Researcher: The target is a TsaA-like domain-containing protein from Gammaproteobacteria, possibly just one domain of it.

Target sequence: MKIEPIGQVHAENGTFQLQIQPQYQKGLEDLQKFSHIQLLWWGHHSDTEELRRTLTCTNPYHGGPDTLGVFATRSPFRPNPLLLSIVEIQNIDLEKGVISLYWVDAEHGTPILDIKPYLPCSDRVKNSRVAEWCQNWPDWYEDSAHFDWSKVLVY

Starting minibinder sequence: SESRVFRRGLRDEFERFLRRYQRLKDSGASPELLRLFVVKYLLETGPHFQQYKEQAREEGDDDEDDYEDFRRILKRLLKQ

Predicted complex (target, then binder):
Amino acid sequence: MKIEPIGQVHAENGTFQLQIQPQYQKGLEDLQKFSHIQLLWWGHHSDTEELRRTLTCTNPYHGGPDTLGVFATRSPFRPNPLLLSIVEIQNIDLEKGVISLYWVDAEHGTPILDIKPYLPCSDRVKNSRVAEWCQNWPDWYEDSAHFDWSKVLVY
Amino acid sequence: SESRVFRRGLRDEFERFLRRYQRLKDSGASPELLRLFVVKYLLETGPHFQQYKEQAREEGDDDEDDYEDFRRILKRLLKQ
Repeated sequence: MKIEPIGQVHAENGTFQLQIQPQYQKGLEDLQKFSHIQLLWWGHHSDTEELRRTLTCTNPYHGGPDTLGVFATRSPFRPNPLLLSIVEIQNIDLEKGVISLYWVDAEHGTPILDIKPYLPCSDRVKNSRVAEWCQNWPDWYEDSAHFDWSKVLVY
Repeated sequence: SESRVFRRGLRDEFERFLRRYQRLKDSGASPELLRLFVVKYLLETGPHFQQYKEQAREEGDDDEDDYEDFRRILKRLLKQ
């Protein structure tokens, strides 16, 4: 199986952009009709043979198990360091193939693997159940900024 | 060793995180955005810090001093 980057992240001087290669730019048509996208990116700094052997984490969460499988985490240390971010589109320049974002957590030069629109009918699950150690975590992205994470994470 | 590669990888990620945090702050990001950035990092990389500490202790490595500094910095950023 072979995956090729479709572009890269530009994240310098407070500017955040997804710069899409010319051969893929037609795929951006109508994307700006959605406010939010799923960005799939490659954790290239975690792309080493040793880090990709990671299958477990040691007791990362208060109230959690002594050993937690990496697939129950969002760690880039995993067999395939594929990461997912939900980001808000500021603007799309179709001629240049540039998506301007208000913010993205991927660093400058990060390879982009794929882009999908955020679709509430597919991506938002009402009354989802989470693991015991996550029961009191915020339900909404925007609420995370005001939650006291020091009480939850072990360290 | 494999445990030392793991600890170096985690340390490198933490240092990159701090540089990105500082650049984001210097560009005028709101306190709320800065906290969301810290939360995202902790949910992704934070699960490994306990293993870092345990390996550093078990192998008699001086990495434990670096770990305590990183831990103290993270706790400060979470309380901003």

Modeller: All structures and outcomes here are computed predictions, not experimental measurements.

Researcher: Can the L10R+H48F variant out-bind the starting design?

Modeller: No, it is predicted to fall short. The binder's Leu10, in helix 1, and His48, in helix 2, both rest against the target's Phe77, and His48 also hydrogen-bonds to Ser75. The variant has no reliable placement on the target. Putting a charge beside an aromatic patch or removing that hydrogen bond could be responsible, but the two can't be separated.

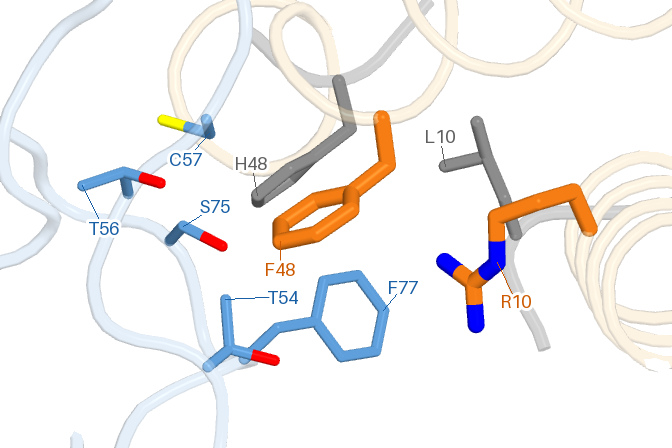
Close-up of L10R+H48F near the target's Thr54, Thr56, Cys57, Ser75 and Phe77, with old side chains gray, new ones orange and target residues blue. The close-ups each come from a single predicted structure, whose polar contacts are dashed; some don't hold up in repeat predictions, and the text doesn't count them.

Researcher: Does L43F+L74A reduce how well the binder holds on?

Modeller: Yes, the predicted hold is reduced. The binder's Leu43, in helix 2, nestles against the target's Trp137 and Trp149, while Leu74, in helix 3, meets its Tyr155. Again the binding position becomes uncertain. Phenylalanine may crowd the tryptophans, or alanine may leave a gap by the tyrosine.

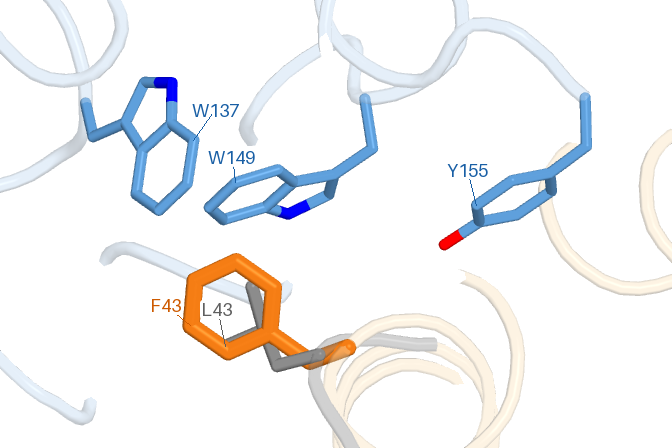
Close-up of L43F with the target's Trp137, Trp149 and Tyr155.

Researcher: Tighter or looser binding after R16Q?

Modeller: Looser, by prediction. Arg16, in the binder's helix 1, lies against the target's His45. With glutamine, no dependable arrangement of the complex emerges, which suggests that arginine's reach or positive charge matters here.

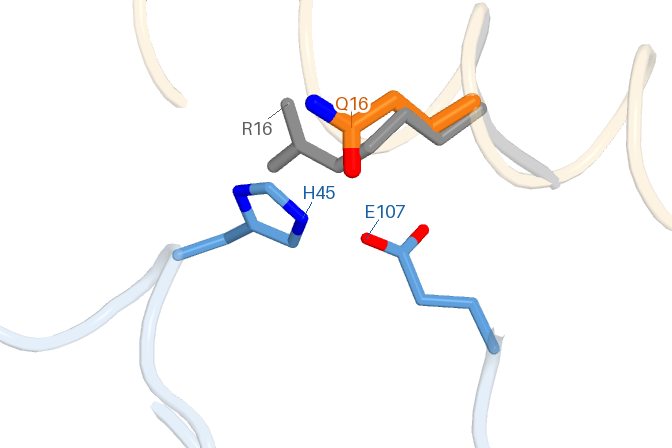
Close-up of R16Q with the target's His45 and Glu107.

Researcher: Is the effect of R23E on affinity positive, negative or null?

Modeller: Positive, as modelled, so this becomes the working design. Neither arginine nor glutamate at this helix 1 position makes lasting contact with the target. Elsewhere, the binder's Ser27 gains a hydrogen bond to the target's Gly14 backbone, and its Leu36 reaches Trp103. The charge reversal may act indirectly; the contacts don't show how.

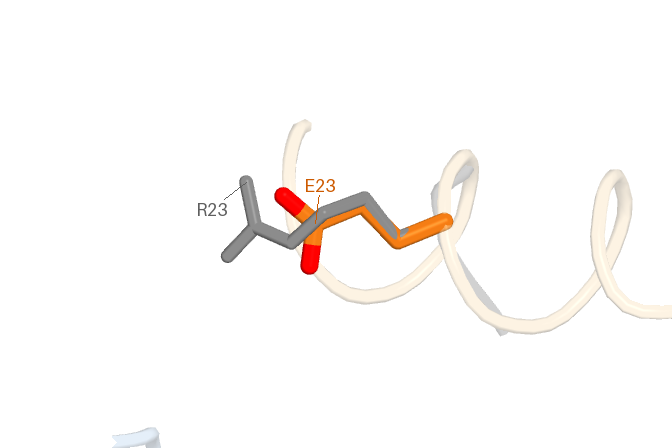
Close-up of R23E, with no target residue near enough to be drawn.

Researcher: Can L42N out-bind the working design?

Modeller: No, its predicted binding falls short. Leu42, in the binder's helix 2, touches the target's Trp149 and Leu153, whereas asparagine keeps only Leu153. The binder's Leu36 also loses Trp103, and its Lys75 loses Tyr155. A polar amide is probably a poor match for this greasy surface.

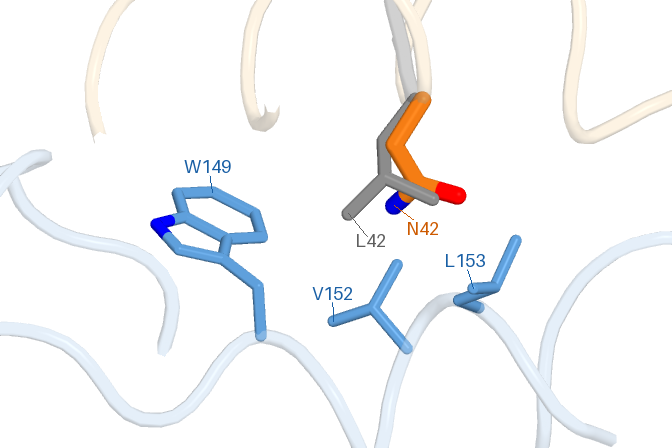
Close-up of L42N with the target's Trp149, Val152 and Leu153.

Researcher: Does L78Q weaken the hold?

Modeller: No, the computed hold is essentially unaffected, and Leu78 stays. This helix 3 leucine leans on the target's Trp149 and Ser150. Glutamine still touches Trp149 and hydrogen-bonds to its backbone and to Tyr155, but the contacts that arrived with R23E disappear. Gains and losses may cancel.

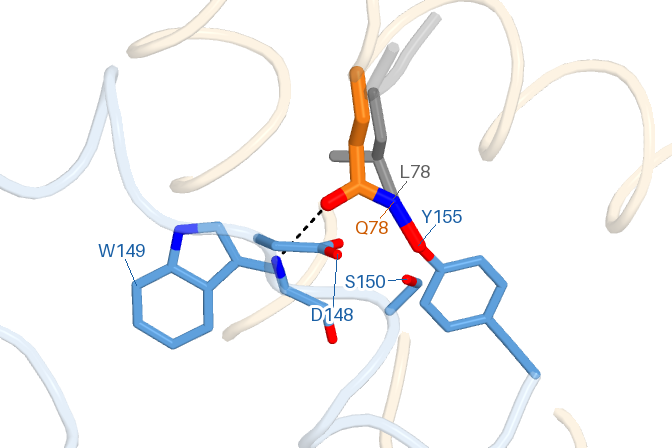
Close-up of L78Q with the target's Asp148, Trp149, Ser150 and Tyr155.

Researcher: Tighter or looser after E2D+Q50N?

Modeller: Tighter, in the prediction, and both mutations join the working design. At the start of helix 1, Asp2 keeps the salt bridge that glutamate makes with the target's Arg53. In helix 2, Gln50 merely rests against the target's Thr58 and Asn59, while the shorter asparagine hydrogen-bonds to their backbone. That is a plausible source of the gain, though neither mutation is tested alone.

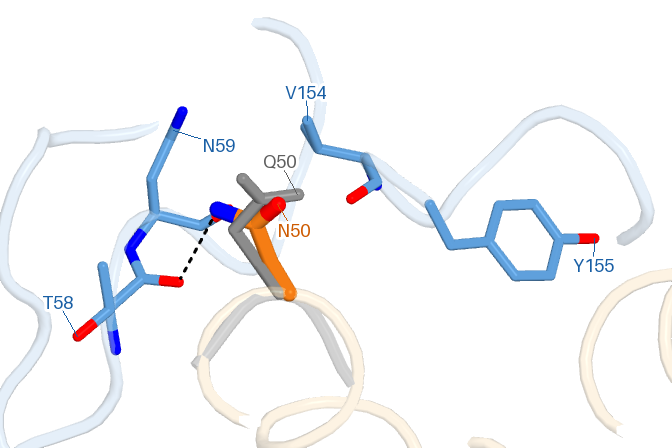
Close-up of Q50N with the target's Thr58, Asn59, Val154 and Tyr155.

Researcher: Is the effect of E13K positive, negative or null?

Modeller: Null, as predicted, so Glu13 remains. In helix 1, glutamate contacts the target's Phe77, and lysine shifts to Pro76. The binder's Arg16 gains a salt bridge to the target's Glu107, but helix 2 loses contacts with Trp149, Arg74 and Pro60. Either charge seems acceptable here.

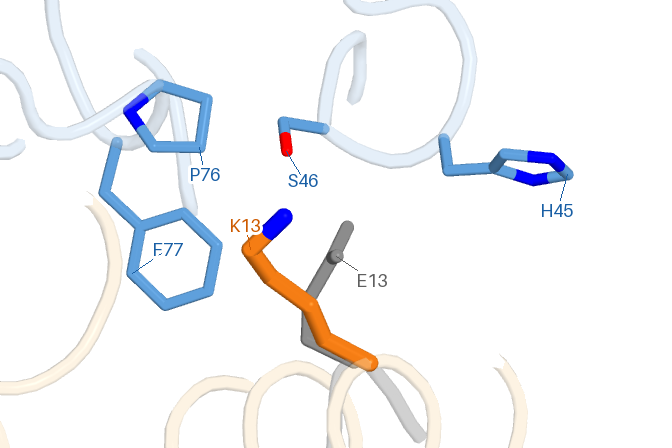
Close-up of E13K with the target's His45, Ser46, Pro76 and Phe77.

Researcher: Can the V39I variant out-bind the working design?

Modeller: No, it is expected to fall short. Val39, in the binder's helix 2, sits against the target's Ser144 and Trp149; isoleucine retains only Trp149. Other contacts reshuffle, and the binder's Asn50 loses its hydrogen bond to Thr58. The extra carbon may nudge the helix out of place.

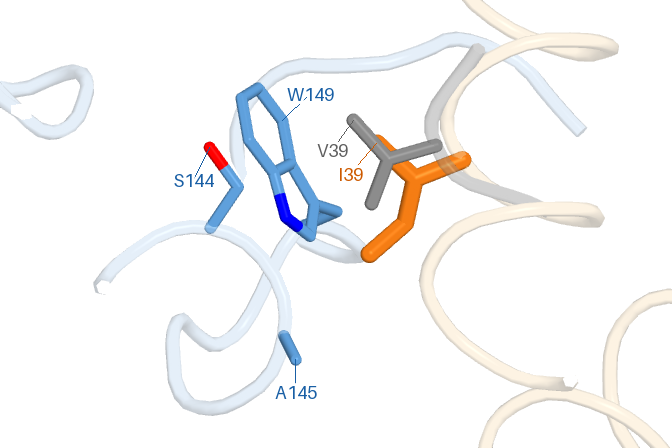
Close-up of V39I with the target's Ser144, Ala145 and Trp149.

Researcher: Does L36T+L78F reduce the hold?

Modeller: No, the modelled hold is about the same, and neither is kept. In helix 2, Leu36 spans the target's Trp103, Tyr141, Ser144 and Ala145, while threonine reaches only the aromatic pair. In helix 3, Phe78 keeps leucine's contact with Trp149 and trades Ser150 for Phe147 and Asp148. Both may be tolerated, or one may offset the other.

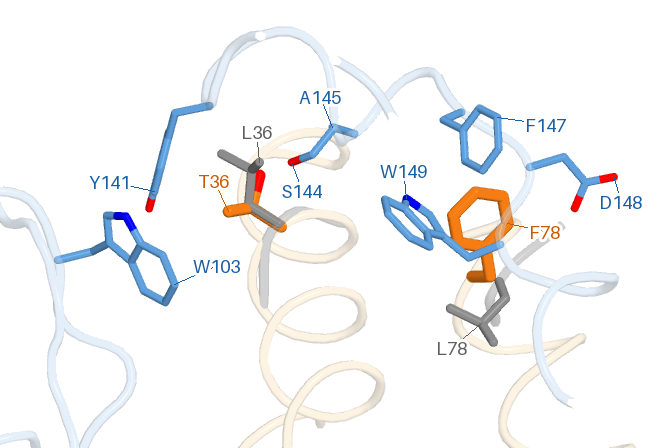
Close-up of L36T+L78F with the target's Trp103, Tyr141, Ser144, Ala145, Phe147, Asp148 and Trp149.

Researcher: Tighter or looser after F49Y?

Modeller: Looser, according to the prediction. Either ring at this helix 2 position meets the target's Tyr155, but the added hydroxyl finds no hydrogen-bond partner on the target. The binder's Asn50 loses its bond to Thr58, and its Lys75 leaves Tyr155, so the hydroxyl may disturb the surrounding fit.

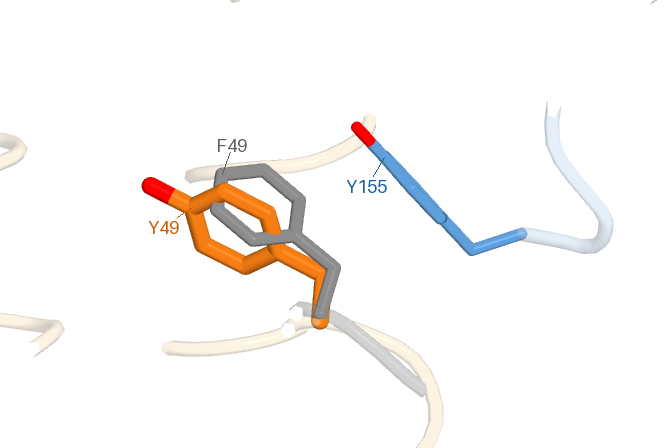
Close-up of F49Y with the target's Tyr155.

Researcher: Is E44D+Y67H positive, negative or null for affinity?

Modeller: Negative, as computed. Glu44, in helix 2, touches the target's Arg74 and Leu83. Aspartate gives those up for a backbone-to-backbone hydrogen bond with Ser75, and remains near the like-charged Asp105. In helix 3, His67 engages the target's Tyr155, which Tyr67 only grazes, but the binder's Lys75 loses it. Either mutation could carry the cost.

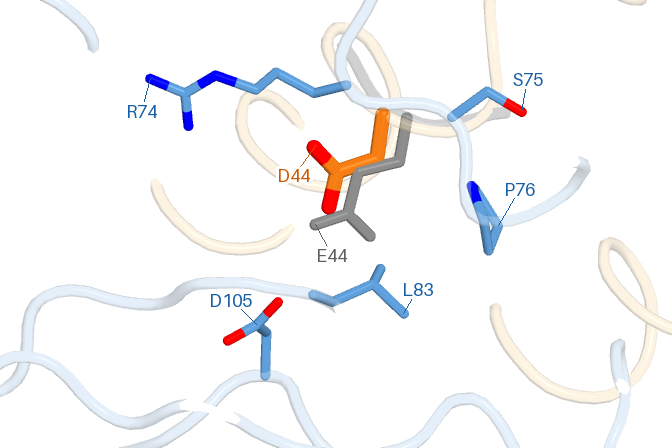
Close-up of E44D with the target's Arg74, Ser75, Pro76, Leu83 and Asp105.

Researcher: Can R16S out-bind the working design?

Modeller: No, it falls short in the prediction. Serine gives up the target's His45 and hydrogen-bonds to Glu107, which also forms a salt bridge with the binder's Arg19. Yet helix 2 loses contacts with Trp103, Trp149 and Thr58. Together with R16Q, this suggests that shorter, neutral side chains can't stand in for arginine here.

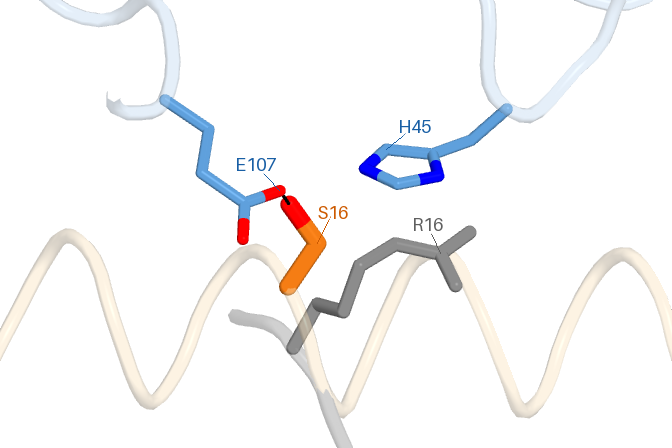
Close-up of R16S with the target's His45 and Glu107.

Researcher: Does V39A reduce the hold?

Modeller: No, the predicted hold becomes firmer, and Ala39 enters the working design. Alanine keeps valine's contacts with the target's Ser144 and Trp149. Some contacts elsewhere lapse, but the binder's Phe49 reaches Leu153 and its Asn50 forms a backbone-to-backbone hydrogen bond with Val154. Since isoleucine does worse, the site probably has little room, and a small residue lets helix 2 settle better.

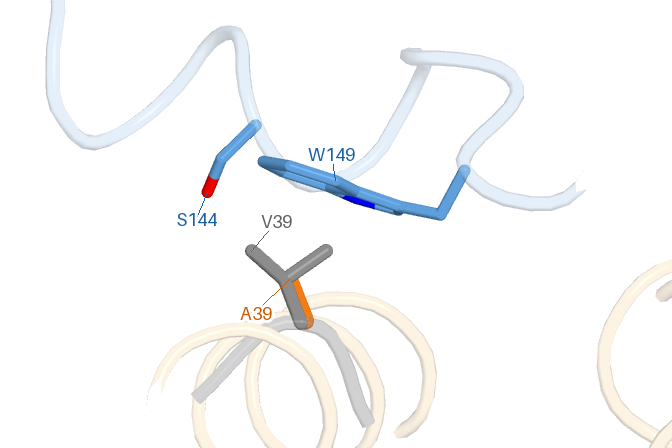
Close-up of V39A with the target's Ser144 and Trp149.

Researcher: Tighter or looser after S27A?

Modeller: Neither, really, as modelled, so Ser27 stays. This helix 1 serine hydrogen-bonds to the backbone of the target's Gly14, whereas alanine only brushes Asn13 and Gly14. The bond appears dispensable, perhaps because water can take its place.

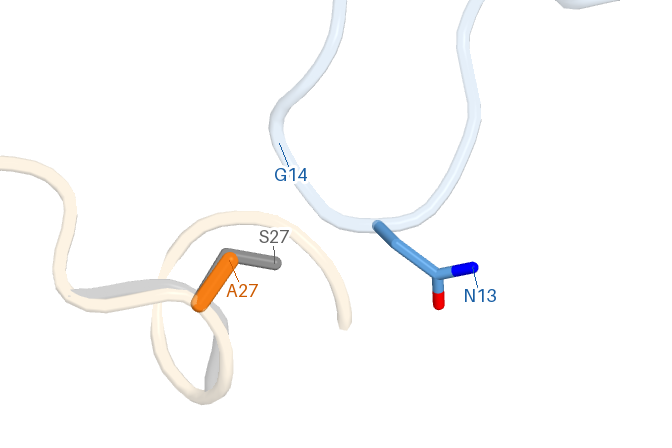
Close-up of S27A with the target's Asn13 and Gly14.

Researcher: Is the effect of L43I+L78Q positive, negative or null?

Modeller: Null, by prediction, and both leucines remain. Ile43 keeps the target's Trp149 but loses Trp137. Gln78 hydrogen-bonds to Tyr155 and the Ser150 backbone, residues that leucine now simply touches. The binder's Lys40 exchanges its salt bridge with Asp105 for a hydrogen bond to Ser144. The new polar contacts may make up for the losses.

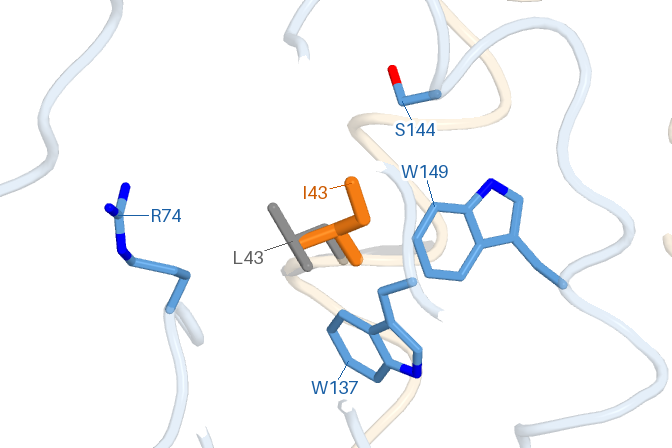
Close-up of L43I with the target's Arg74, Trp137, Ser144 and Trp149.

Researcher: Can Q51T out-bind the working design?

Modeller: No, it is predicted to tie, and Gln51 is retained. This helix 2 glutamine lies against the target's Thr58 and hydrogen-bonds to it. Threonine bonds to that residue's backbone instead, and the binder's His48 picks up Cys57. One polar link seems to serve about as well as the other.

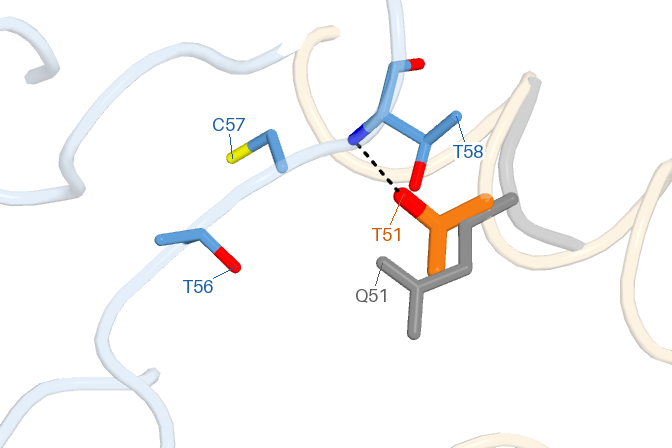
Close-up of Q51T with the target's Thr56, Cys57 and Thr58.

Researcher: Does L42F+P47S reduce the hold?

Modeller: Yes, the predicted hold is greatly reduced. Both sit in helix 2. Phe42 adds the target's Tyr61 and Val152 to leucine's Trp149 and Leu153, while Ser47 abandons proline's Cys57 and Thr73 for Tyr61. The binder's Phe49 loses both Leu153 and Tyr155, and its Asp2 comes near the target's like-charged Glu50. The bulky ring, the missing proline or both may reseat the binder, so a residue touching more neighbours need not help.

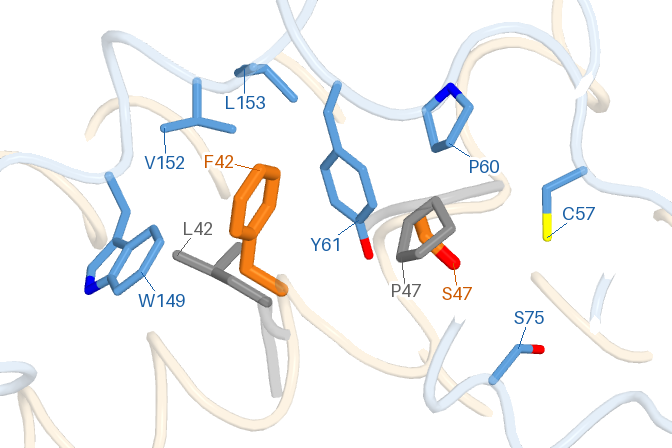
Close-up of L42F+P47S with the target's Cys57, Pro60, Tyr61, Ser75, Trp149, Val152 and Leu153.

Researcher: Tighter or looser after E44S?

Modeller: Neither, in the prediction, so Glu44 stays. Serine removes the negative charge beside the target's Asp105 but only skims Arg74, which glutamate contacts. The binder's Lys40 loses its salt bridge to Asp105, while its Arg16 gains one to Glu107. Any relief from repulsion may be spent in these exchanges.

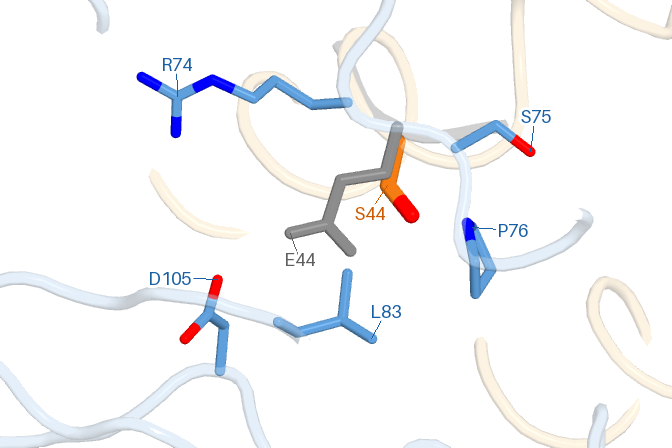
Close-up of E44S with the target's Arg74, Ser75, Pro76, Leu83 and Asp105.

Researcher: Which design comes out best overall?

Modeller: The one carrying E2D+R23E+V39A+Q50N. It is predicted to bind far better than the starting design, with a confidently modelled interface.

Its sequence is: SDSRVFRRGLRDEFERFLRRYQELKDSGASPELLRLFVAKYLLETGPHFNQYKEQAREEGDDDEDDYEDFRRILKRLLKQ

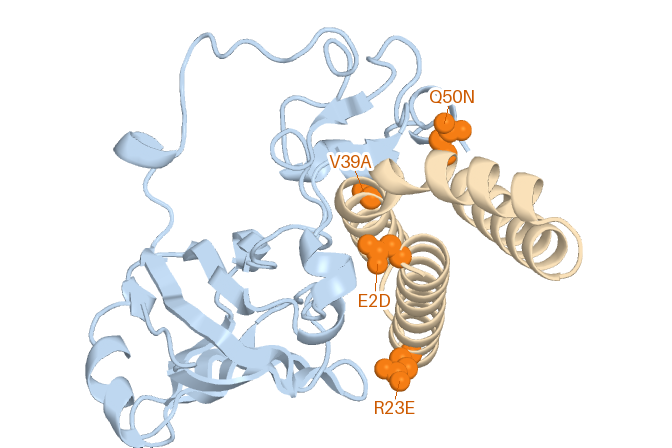
The whole final complex, with the target pale blue, the binder pale orange and side chains that differ from the start as orange spheres.

Researcher: What does this target want from a binder?

Modeller: The predictions favor a closely fitting, largely hydrophobic face on helix 2. The binder's Leu36, Leu42, Leu43 and Phe49 cover the target's Trp103, Trp137, Trp149, Leu153 and Tyr155, with helix 3 also gathering around Tyr155. Position 39 does best small. Pro47 lies against the target's Cys57 and Thr73, and His48 joins Phe6 and Leu10 around its Phe77, although the evidence for keeping Leu10, Pro47 and His48 comes only from paired mutations.

Among polar positions, the predictions favor arginine at 16, glutamate at 23, and aspartate at 2 together with asparagine at 50, which bonds to the target's backbone. Binder positions 13, 27, 51 and 78 look more forgiving, and 44 accepts serine.

They argue against extra bulk at 39, asparagine at 42, a hydroxyl on the ring at 49, and glutamine or serine at 16. Above all, they disfavor combining phenylalanine at 42 with serine at 47.